The target is a DUF5678 domain-containing protein from Thermoprotei.

Target sequence: MNKKIVAIKNVDEKLYRKFKALAALKGLSLGEAFNQALSLWINMSERVKVIEYLAVEEEAEANRRVYRELEDSLLKNYKDKYIAIAKGKFLGVFESRDEALDAVKRLKPRHAIITKVEPKKPRVIELGMSLFEVVR

Starting nanobody, numbered sequentially: QVQLQESGGGLVQAGGSLRLSCAASGSISDFVQIGWYRQAPGKLRELVAAITLEGAANYADSVKGRFTISRDNAKNTVYLQMNSLKAEDTAVYYCNAKRLSGKTIEDYWGQGTQVTVSS

Predicted complex (target, then binder):
């Protein structure tokens, strides 16, 4: 375990006094108390990332459901047009990908589907985690 | 049941302006997208402009910069401001509204209004 000396500017004086007092009450050196504070802060920050990831995945599944439900109707009536789905809602039909993207951006979603309406191609499709998913 | 009524068509000199209106009998907030299509004699019906419930506008390349679509939810009306009109803009203009009904996207159409641009 590597340990370093660090200098930190702009520490709030009142907060630091409380920190020192609590470290002493717990029988911790300032270094030990600081390491515990770093670990807690890092752990809390990673929990926020997990929560955010789950919110994205929930939104993505809602959008995929809408796409699956509408796919036949889209292929029948809007071949070669673009569509957008965000926040579990079909947003409309568009002449270009950029116009579909502009519609999506207005909603500031965690995930969206923007795609050209065309018959599925026979191929293997690899999907990763992303804020935008393209089907086809 | 939704009914769409177009108005504002007519005869105009090239370079002139017209404003089309599409009034809905129900709430236009029920539609995911409302817009204008046009059809000239011997041609297929083509999109002119559309606007989403959220206000995103979408235009055919041939009208970009000249036409502006807008909506007034209080009046249940969608407008198409047509500026710098050209002879090639001559067509019947149809209001279209799209509503999501289960697994189907339903299209509603108005009766059309004639726009004629003279040279």
């Amino acid at each position: 375990m590597n340990k370093k000396i660090v200098a930190i500017k702009n520490v709030d004086e009142k907060l630091y006094r409380k920190f020192k007092a609590l470290a002493a009450l717990k029988g911790l050196s300032l270094g030990e108390a600081f390491n515990q504070a770093l670990s807690l802060w890092i752990n809390m920050s990673e929990r926020v990332k997990v929560i955010e990831y789950l919110a994205v995945e929930e939104e993505a599944e809602a959008n995929r459901r809408v796409y699956r439900e509408l796919e036949d109707s889209l292929l029948k009536n809007y071949k070669d047009k673009y569509i957008a789905i965000a926040k579990g809602k079909f947003l409309g039909v568009f002449e270009s990908r950029d116009e579909a993207l502009d519609a999506v951006k207005r909603l500031k979603p965690r995930h969206a589907i923007i795609t050209k309406v065309e018959p599925k191609k026979p191929r293997v499709i690899e999907l990763g985690m992303s804020l935008f998913e393209v089907v086809r | 049941q939704v009914q769409l009524q177009e108005s504002g068509g007519g005869l105009v000199q090239a370079g002139g302006s017209l404003r089309l209106s599409c009034a809905a009998s129900g709430s236009i907030s029920d539609f995911v997208q409302i817009g204008w299509y046009r059809q000239a004699p011997g041609k297929l019906r083509e999109l002119v402009a559309a606007i989403t419930l959220e206000g995103a506008a979408n235009y055919a390349d041939s009208v970009k910069g000249r036409f502006t679509i807008s909506r007034d939810n209080a009046k249940n009306t969608v407008y198409l401001q047509m500026n710098s009109l050209k002879a090639e803009d001559t067509a019947v203009y149809y209001c279209n509204a799209k509503r999501l009904s289960g697994k189907t996207i339903e299209d509603y159409w108005g009766q059309g209004t004639q726009v004629t641009v003279s040279s």

All structures and outcomes here are computed predictions, not experimental measurements.

## Mutant 1

Problem: Binder Val32 in CDR1 rests against target Phe90, and binder Gly55 in CDR2 grazes target Arg106. Would I regret ordering V32L with G55A?

Solution: Probably; predicted binding gets far worse. No reliable pose emerges, and neither swap can be blamed alone.

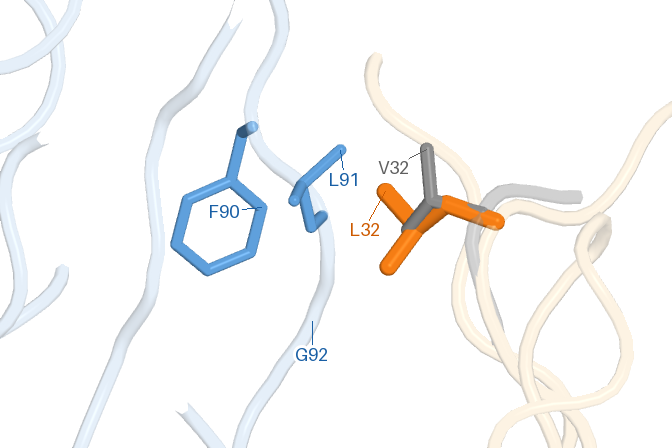
V32L, with the old side chain gray, the new one orange, and target Phe90, Leu91 and Gly92 blue. Each close-up shows one of several predicted models, with close polar atoms joined by dashes; a bond that most other predictions lack is treated as absent in the text.

## Mutant 2

Problem: Binder Lys103 in CDR3 lies against target Glu69. What is the expected affinity change for K103Y?

Solution: A large decrease, with no dependable pose. A neutral, bulky ring may suit this acidic neighbor less than a flexible, positive chain does.

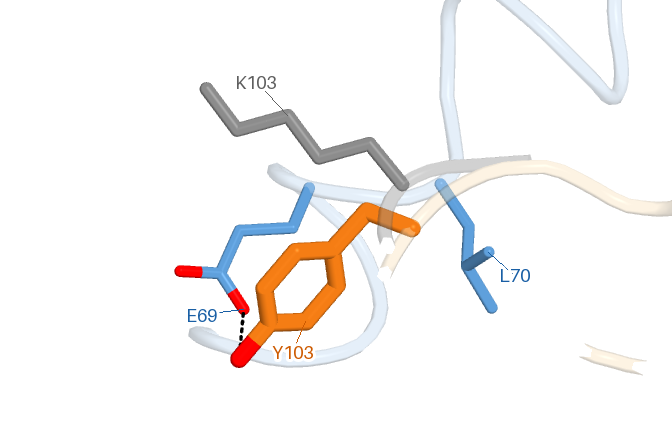
K103Y beside target Glu69 and Leu70.

## Mutant 3

Problem: Binder Gly55 only brushes target Arg106. What does G55D do to affinity?

Solution: It leaves predicted affinity about unchanged. Despite its opposite charge, aspartate also just skims Arg106, forming no salt bridge.

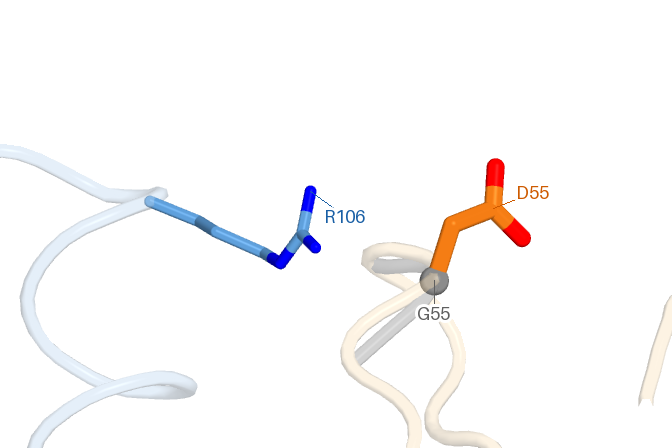
G55D near target Arg106.

## Mutant 4

Problem: Binder Gln33 in CDR1 contacts target Gly92 and Val93, hydrogen-bonding to the latter's backbone. Does Q33I damage binding?

Solution: It does; modelled binding suffers greatly, and placement becomes uncertain. Isoleucine's side chain cannot hydrogen-bond to this target strand, a likely cause.

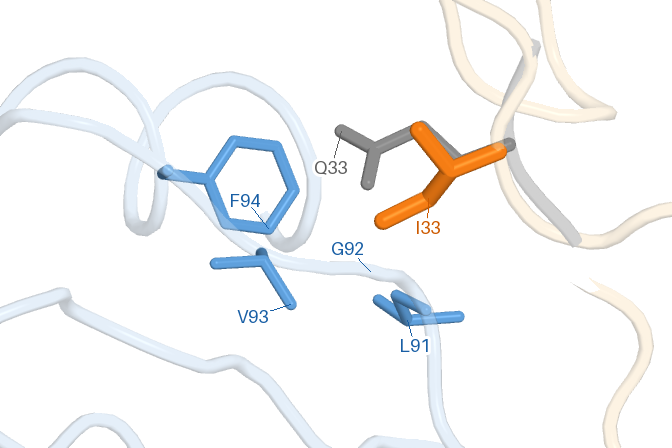
Q33I laid onto the earlier pose, beside target Gly92, Val93 and Phe94.

## Mutant 5

Problem: Binder Ile105 in CDR3 nestles among target Leu70, Leu74, Tyr78 and Phe90, its backbone hydrogen-bonded to Ser73. Can I105L out-bind the parent sequence?

Solution: Yes, it is predicted to, and I105L joins the parent sequence. Leucine keeps the Ser73 bond and touches just the two aromatics, while binder Asp107 gains packing against Tyr78. Leucine's shape may fit these rings better.

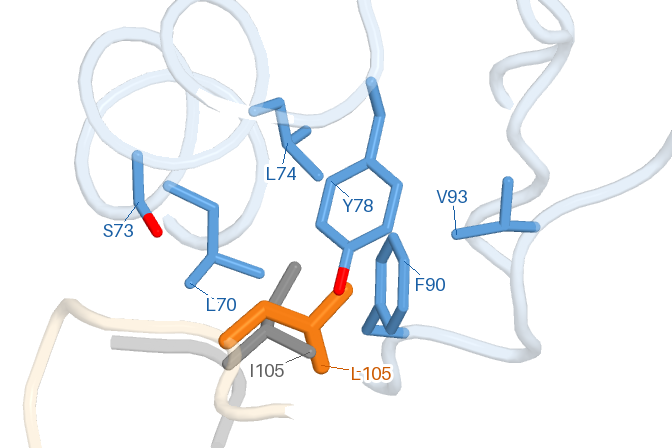
I105L among target Leu70, Ser73, Leu74, Tyr78 and Phe90.

## Mutant 6

Problem: Binder Asp107 in CDR3 touches and hydrogen-bonds to target Tyr78. The D107E mutant and the parent sequence bind about equally: true or false?

Solution: True, as modelled. Glutamate keeps both interactions, suggesting room for a longer acid.

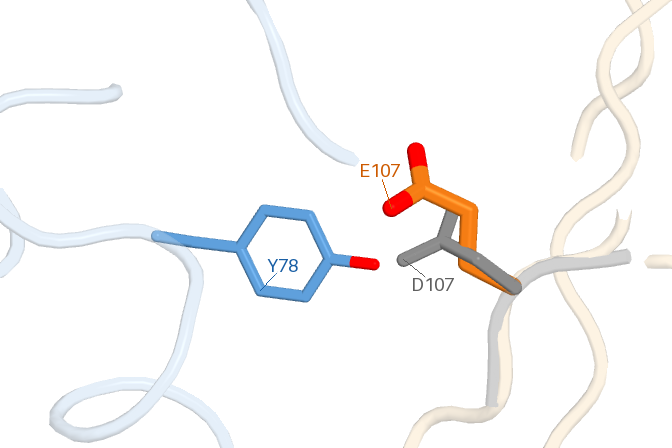
D107E beside target Tyr78.

## Mutant 7

Problem: Binder Val32 meets target Phe90, and the backbone of binder Gly55 now hydrogen-bonds to target Arg106. Would I regret ordering V32L with G55L?

Solution: Probably; computed binding is far worse, with no convincing pose. V32L appears in both poor double mutants, hinting at crowding near Phe90, but its effect is not isolated.

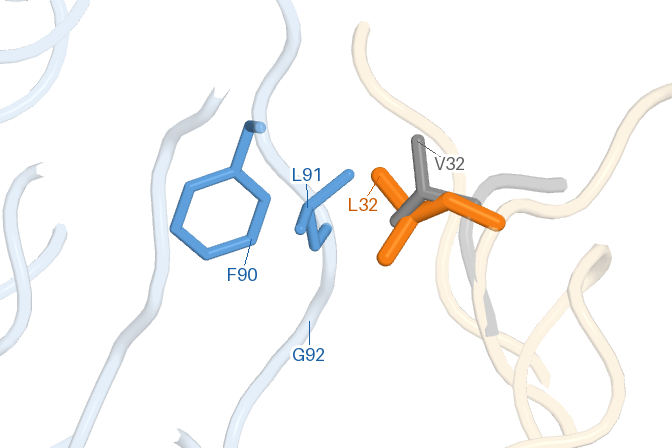
V32L beside target Phe90, Leu91 and Gly92.

## Mutant 8

Problem: Binder Asn58 in CDR2 touches target Glu99, and binder Leu100 in CDR3 touches target Leu70 and Phe90. What affinity change is expected from N58T with L100I?

Solution: An increase, so both enter the parent sequence. Thr58 reaches target Phe94 as well as Glu99, and Ile100 keeps both hydrophobic partners, though binder Asp107 loses its packing against target Tyr78. Threonine's methyl group may suit Phe94, but either swap could be responsible.

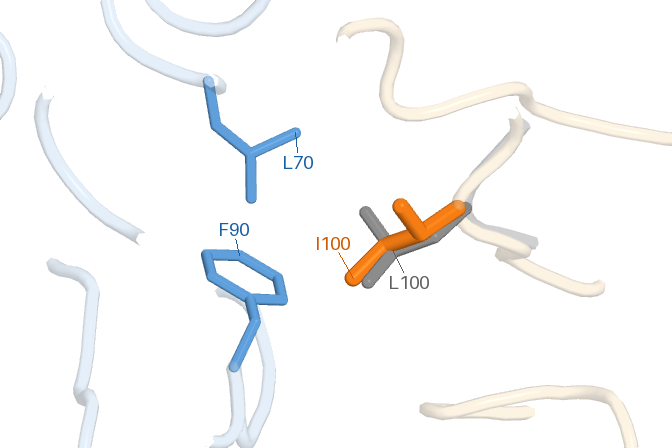
L100I beside target Leu70 and Phe90.

## Mutant 9

Problem: Binder Thr58 contacts target Phe94 and Glu99, while binder Leu105 contacts target Tyr78 and Phe90 and bonds to Ser73. What does T58R with L105P do to affinity?

Solution: It sharply lowers predicted affinity, leaving no trustworthy pose. Arginine's bulk, proline's constrained backbone or both may be to blame.

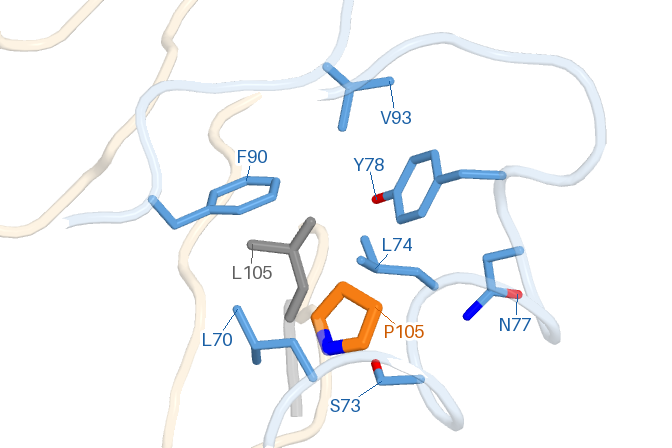
L105P laid onto the earlier pose, near target Ser73, Tyr78 and Phe90.

## Mutant 10

Problem: Binder Lys103 leans on target Glu69. Does K103R damage binding?

Solution: It doesn't; predicted binding is stable. Arginine keeps the contact, and the contrast with tyrosine suggests that positive charge or flexibility matters here.

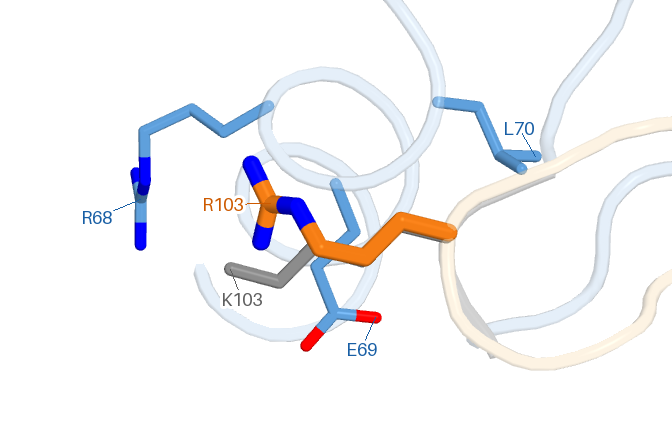
K103R beside target Arg68, Glu69 and Leu70.

## Mutant 11

Problem: Binder Thr58 touches target Phe94 and Glu99, and binder Lys103 touches target Glu69. Can T58S with K103R out-bind the parent sequence?

Solution: No, the prediction is a tie. Arg103 keeps Glu69, while Ser58 keeps Glu99 but loses Phe94, so that contact seems dispensable.

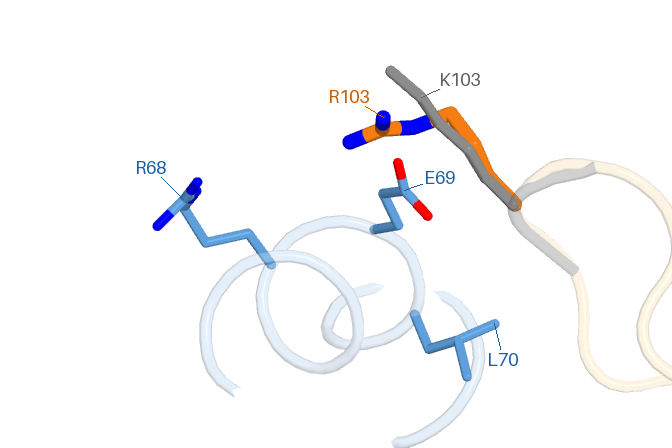
K103R near target Arg68, Glu69 and Leu70.

## Mutant 12

Problem: Binder Leu105 sits against target Tyr78 and Phe90, its backbone bonded to Ser73. L105P alone binds about as well as the parent sequence: true or false?

Solution: False; it is predicted to bind far worse. Proline merely touches Ser73, losing the hydrogen bond and both aromatic contacts. Its missing backbone NH and short reach probably explain this.

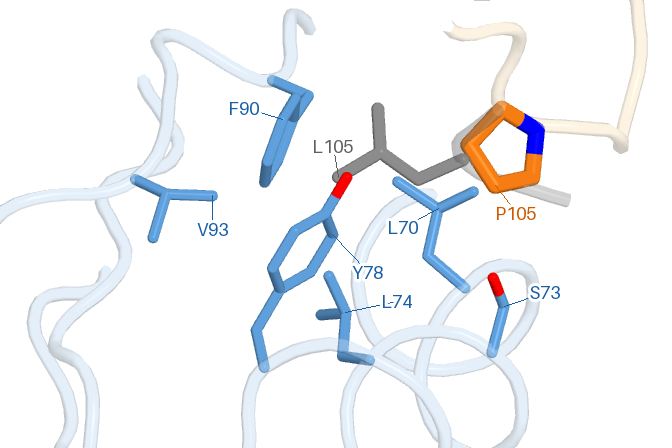
L105P among target Ser73, Tyr78 and Phe90.

## Mutant 13

Problem: Binder Lys98 in CDR3 lies along target Tyr78 and Val93. Would I regret ordering K98R?

Solution: Not really; expected binding is about unchanged. Arginine only grazes both residues, so close packing here may not be essential.

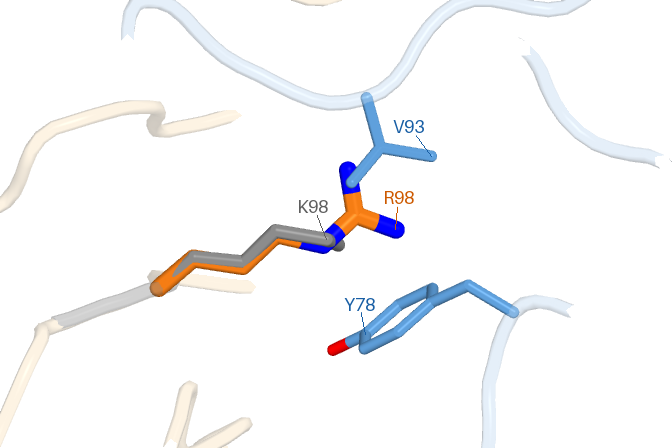
K98R beside target Tyr78 and Val93.

## Mutant 14

Problem: Binder Ile100 contacts target Leu70 and Phe90. What is the expected affinity change for I100Q?

Solution: None to speak of. Glutamine keeps Leu70 and hydrogen-bonds to the Phe90 backbone. Binder Gln33 gains packing against target Val93, and binder Thr58 bonds to target Glu99 and the Glu95 backbone. These gains may offset the lost hydrophobic contact.

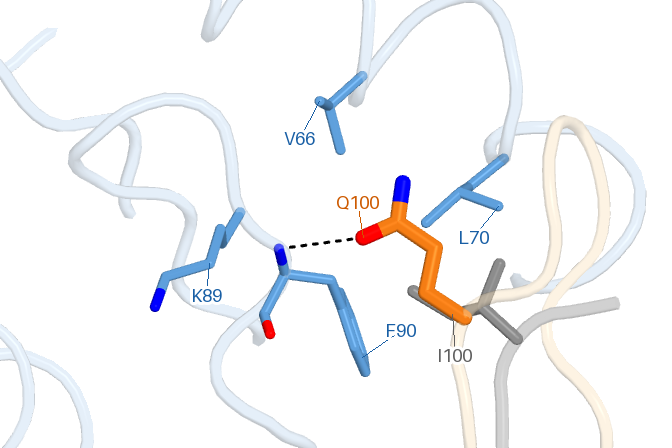
I100Q near target Leu70, Lys89 and Phe90.

## Mutant 15

Problem: Binder Val32 touches target Phe90, and binder Lys98 touches target Tyr78 and Val93. What does V32A with K98R do to affinity?

Solution: It greatly lowers computed affinity, and the pose is unresolved. Since K98R alone is neutral, V32A is the likely cause, perhaps because alanine is too small to support Phe90.

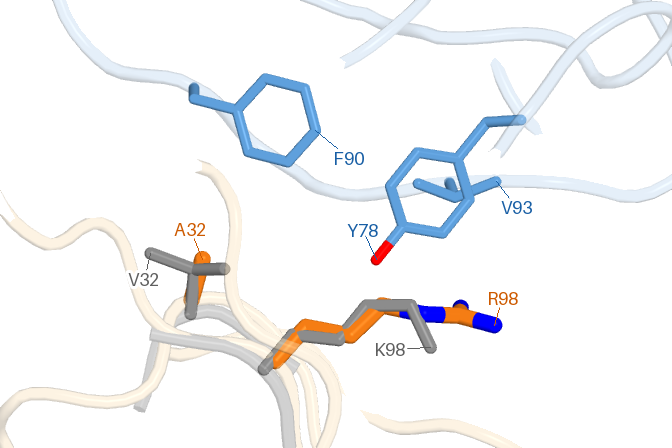
K98R and V32A with target Tyr78, Phe90 and Val93.

## Mutant 16

Problem: Binder Ala57 in CDR2 has no consistent contact with the target. Does A57T damage binding?

Solution: It doesn't; predicted binding improves, and A57T joins the parent sequence. Threonine only brushes target Phe94 and Glu99. However, binder Glu54 gains a salt bridge to target Lys89, binder Thr58 bonds to the target's Glu95 backbone, and binder Gln33 settles against target Val93. The benefit may be indirect, through the shape of CDR2.

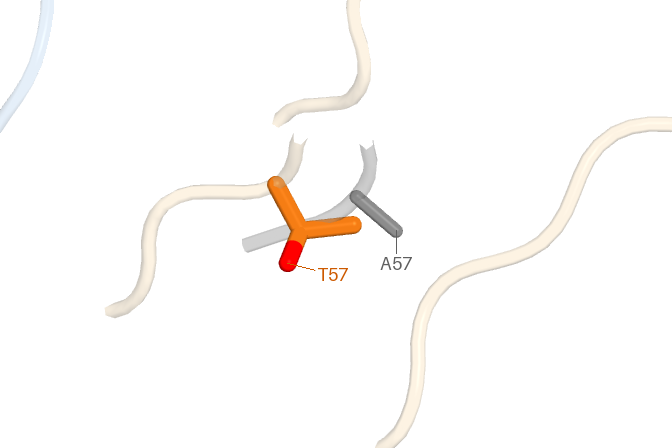
A57T, with no target residue close enough to draw.

## Mutant 17

Problem: Binder Ile100 rests on target Leu70 and Phe90. Can I100R out-bind the parent sequence?

Solution: No, it is predicted to fall far short, with no credible pose. Since polar glutamine is tolerated, arginine's charge or length probably conflicts with this hydrophobic patch.

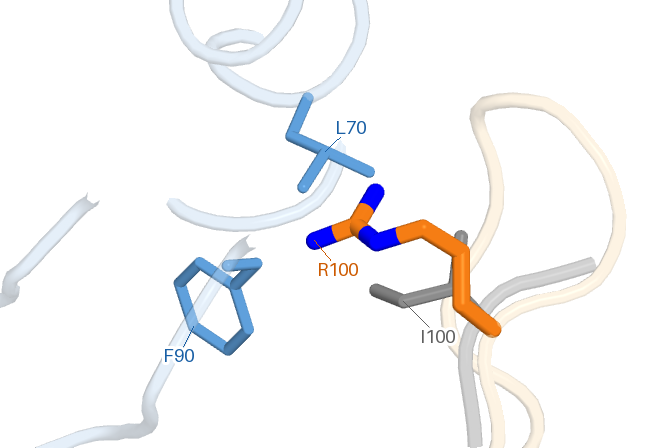
I100R laid onto the earlier pose, beside target Leu70 and Phe90.

## Mutant 18

Problem: Binder Ala56 in CDR2 sits against Ala103 and Arg106 on a target helix. A56V and the parent sequence bind about equally: true or false?

Solution: False; modelled binding is worse. Valine keeps both contacts, but binder Thr58 loses its hydrogen bonds to target Glu95 and Glu99, and binder Tyr59 its backbone bond to Glu99. The extra bulk may displace the loop.

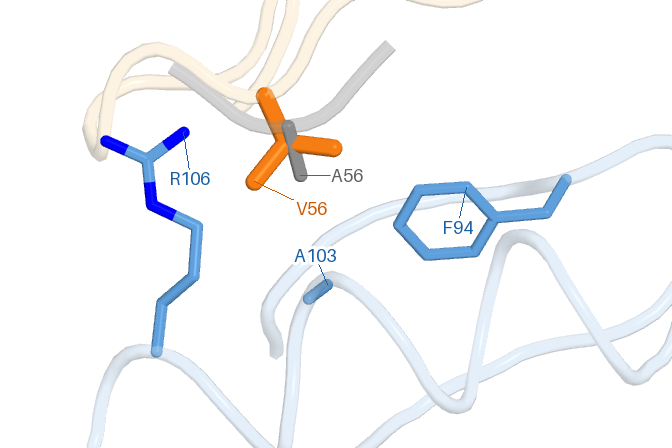
A56V beside target Phe94, Ala103 and Arg106.

## What this target wants

The best design is mutant 16, which carries A57T, N58T, L100I and I105L. It has a confidently modelled interface and is predicted to bind far better than the start.

Final sequence: QVQLQESGGGLVQAGGSLRLSCAASGSISDFVQIGWYRQAPGKLRELVAAITLEGATTYADSVKGRFTISRDNAKNTVYLQMNSLKAEDTAVYYCNAKRISGKTLEDYWGQGTQVTVSS

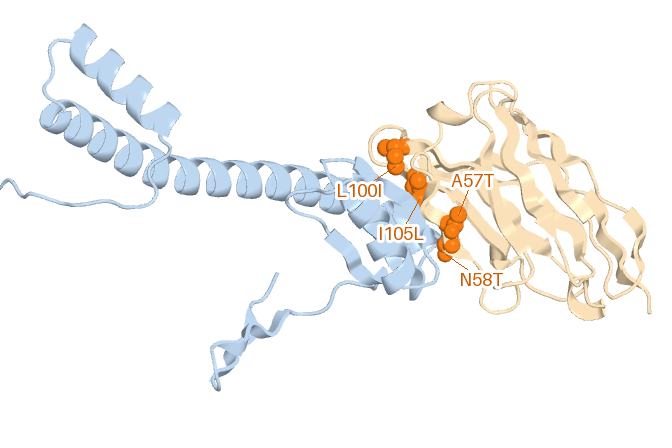
The final complex, with the target pale blue, the binder pale orange and the changed side chains as orange spheres.

In CDR3, the predictions favor aliphatic side chains against target Leu70, Tyr78 and Phe90: leucine at binder position 105, with its backbone bond to target Ser73, and isoleucine at 100, where glutamine also serves. Around these, binder positions 98 and 103 accept lysine or arginine, and 107 accepts either acid.

Along the target strand from Phe90 to Val93, they favor binder Val32 and the hydrogen-bonding Gln33. In CDR2, they favor small residues: Ala56, Thr57 and threonine or serine at 58, with the best design bonding to target Lys89, Glu95 and Glu99.

The predictions argue against binder Ile33, Val56, Arg100, Tyr103 and Pro105. Resizing Val32 also looks risky, although that evidence comes only from paired swaps.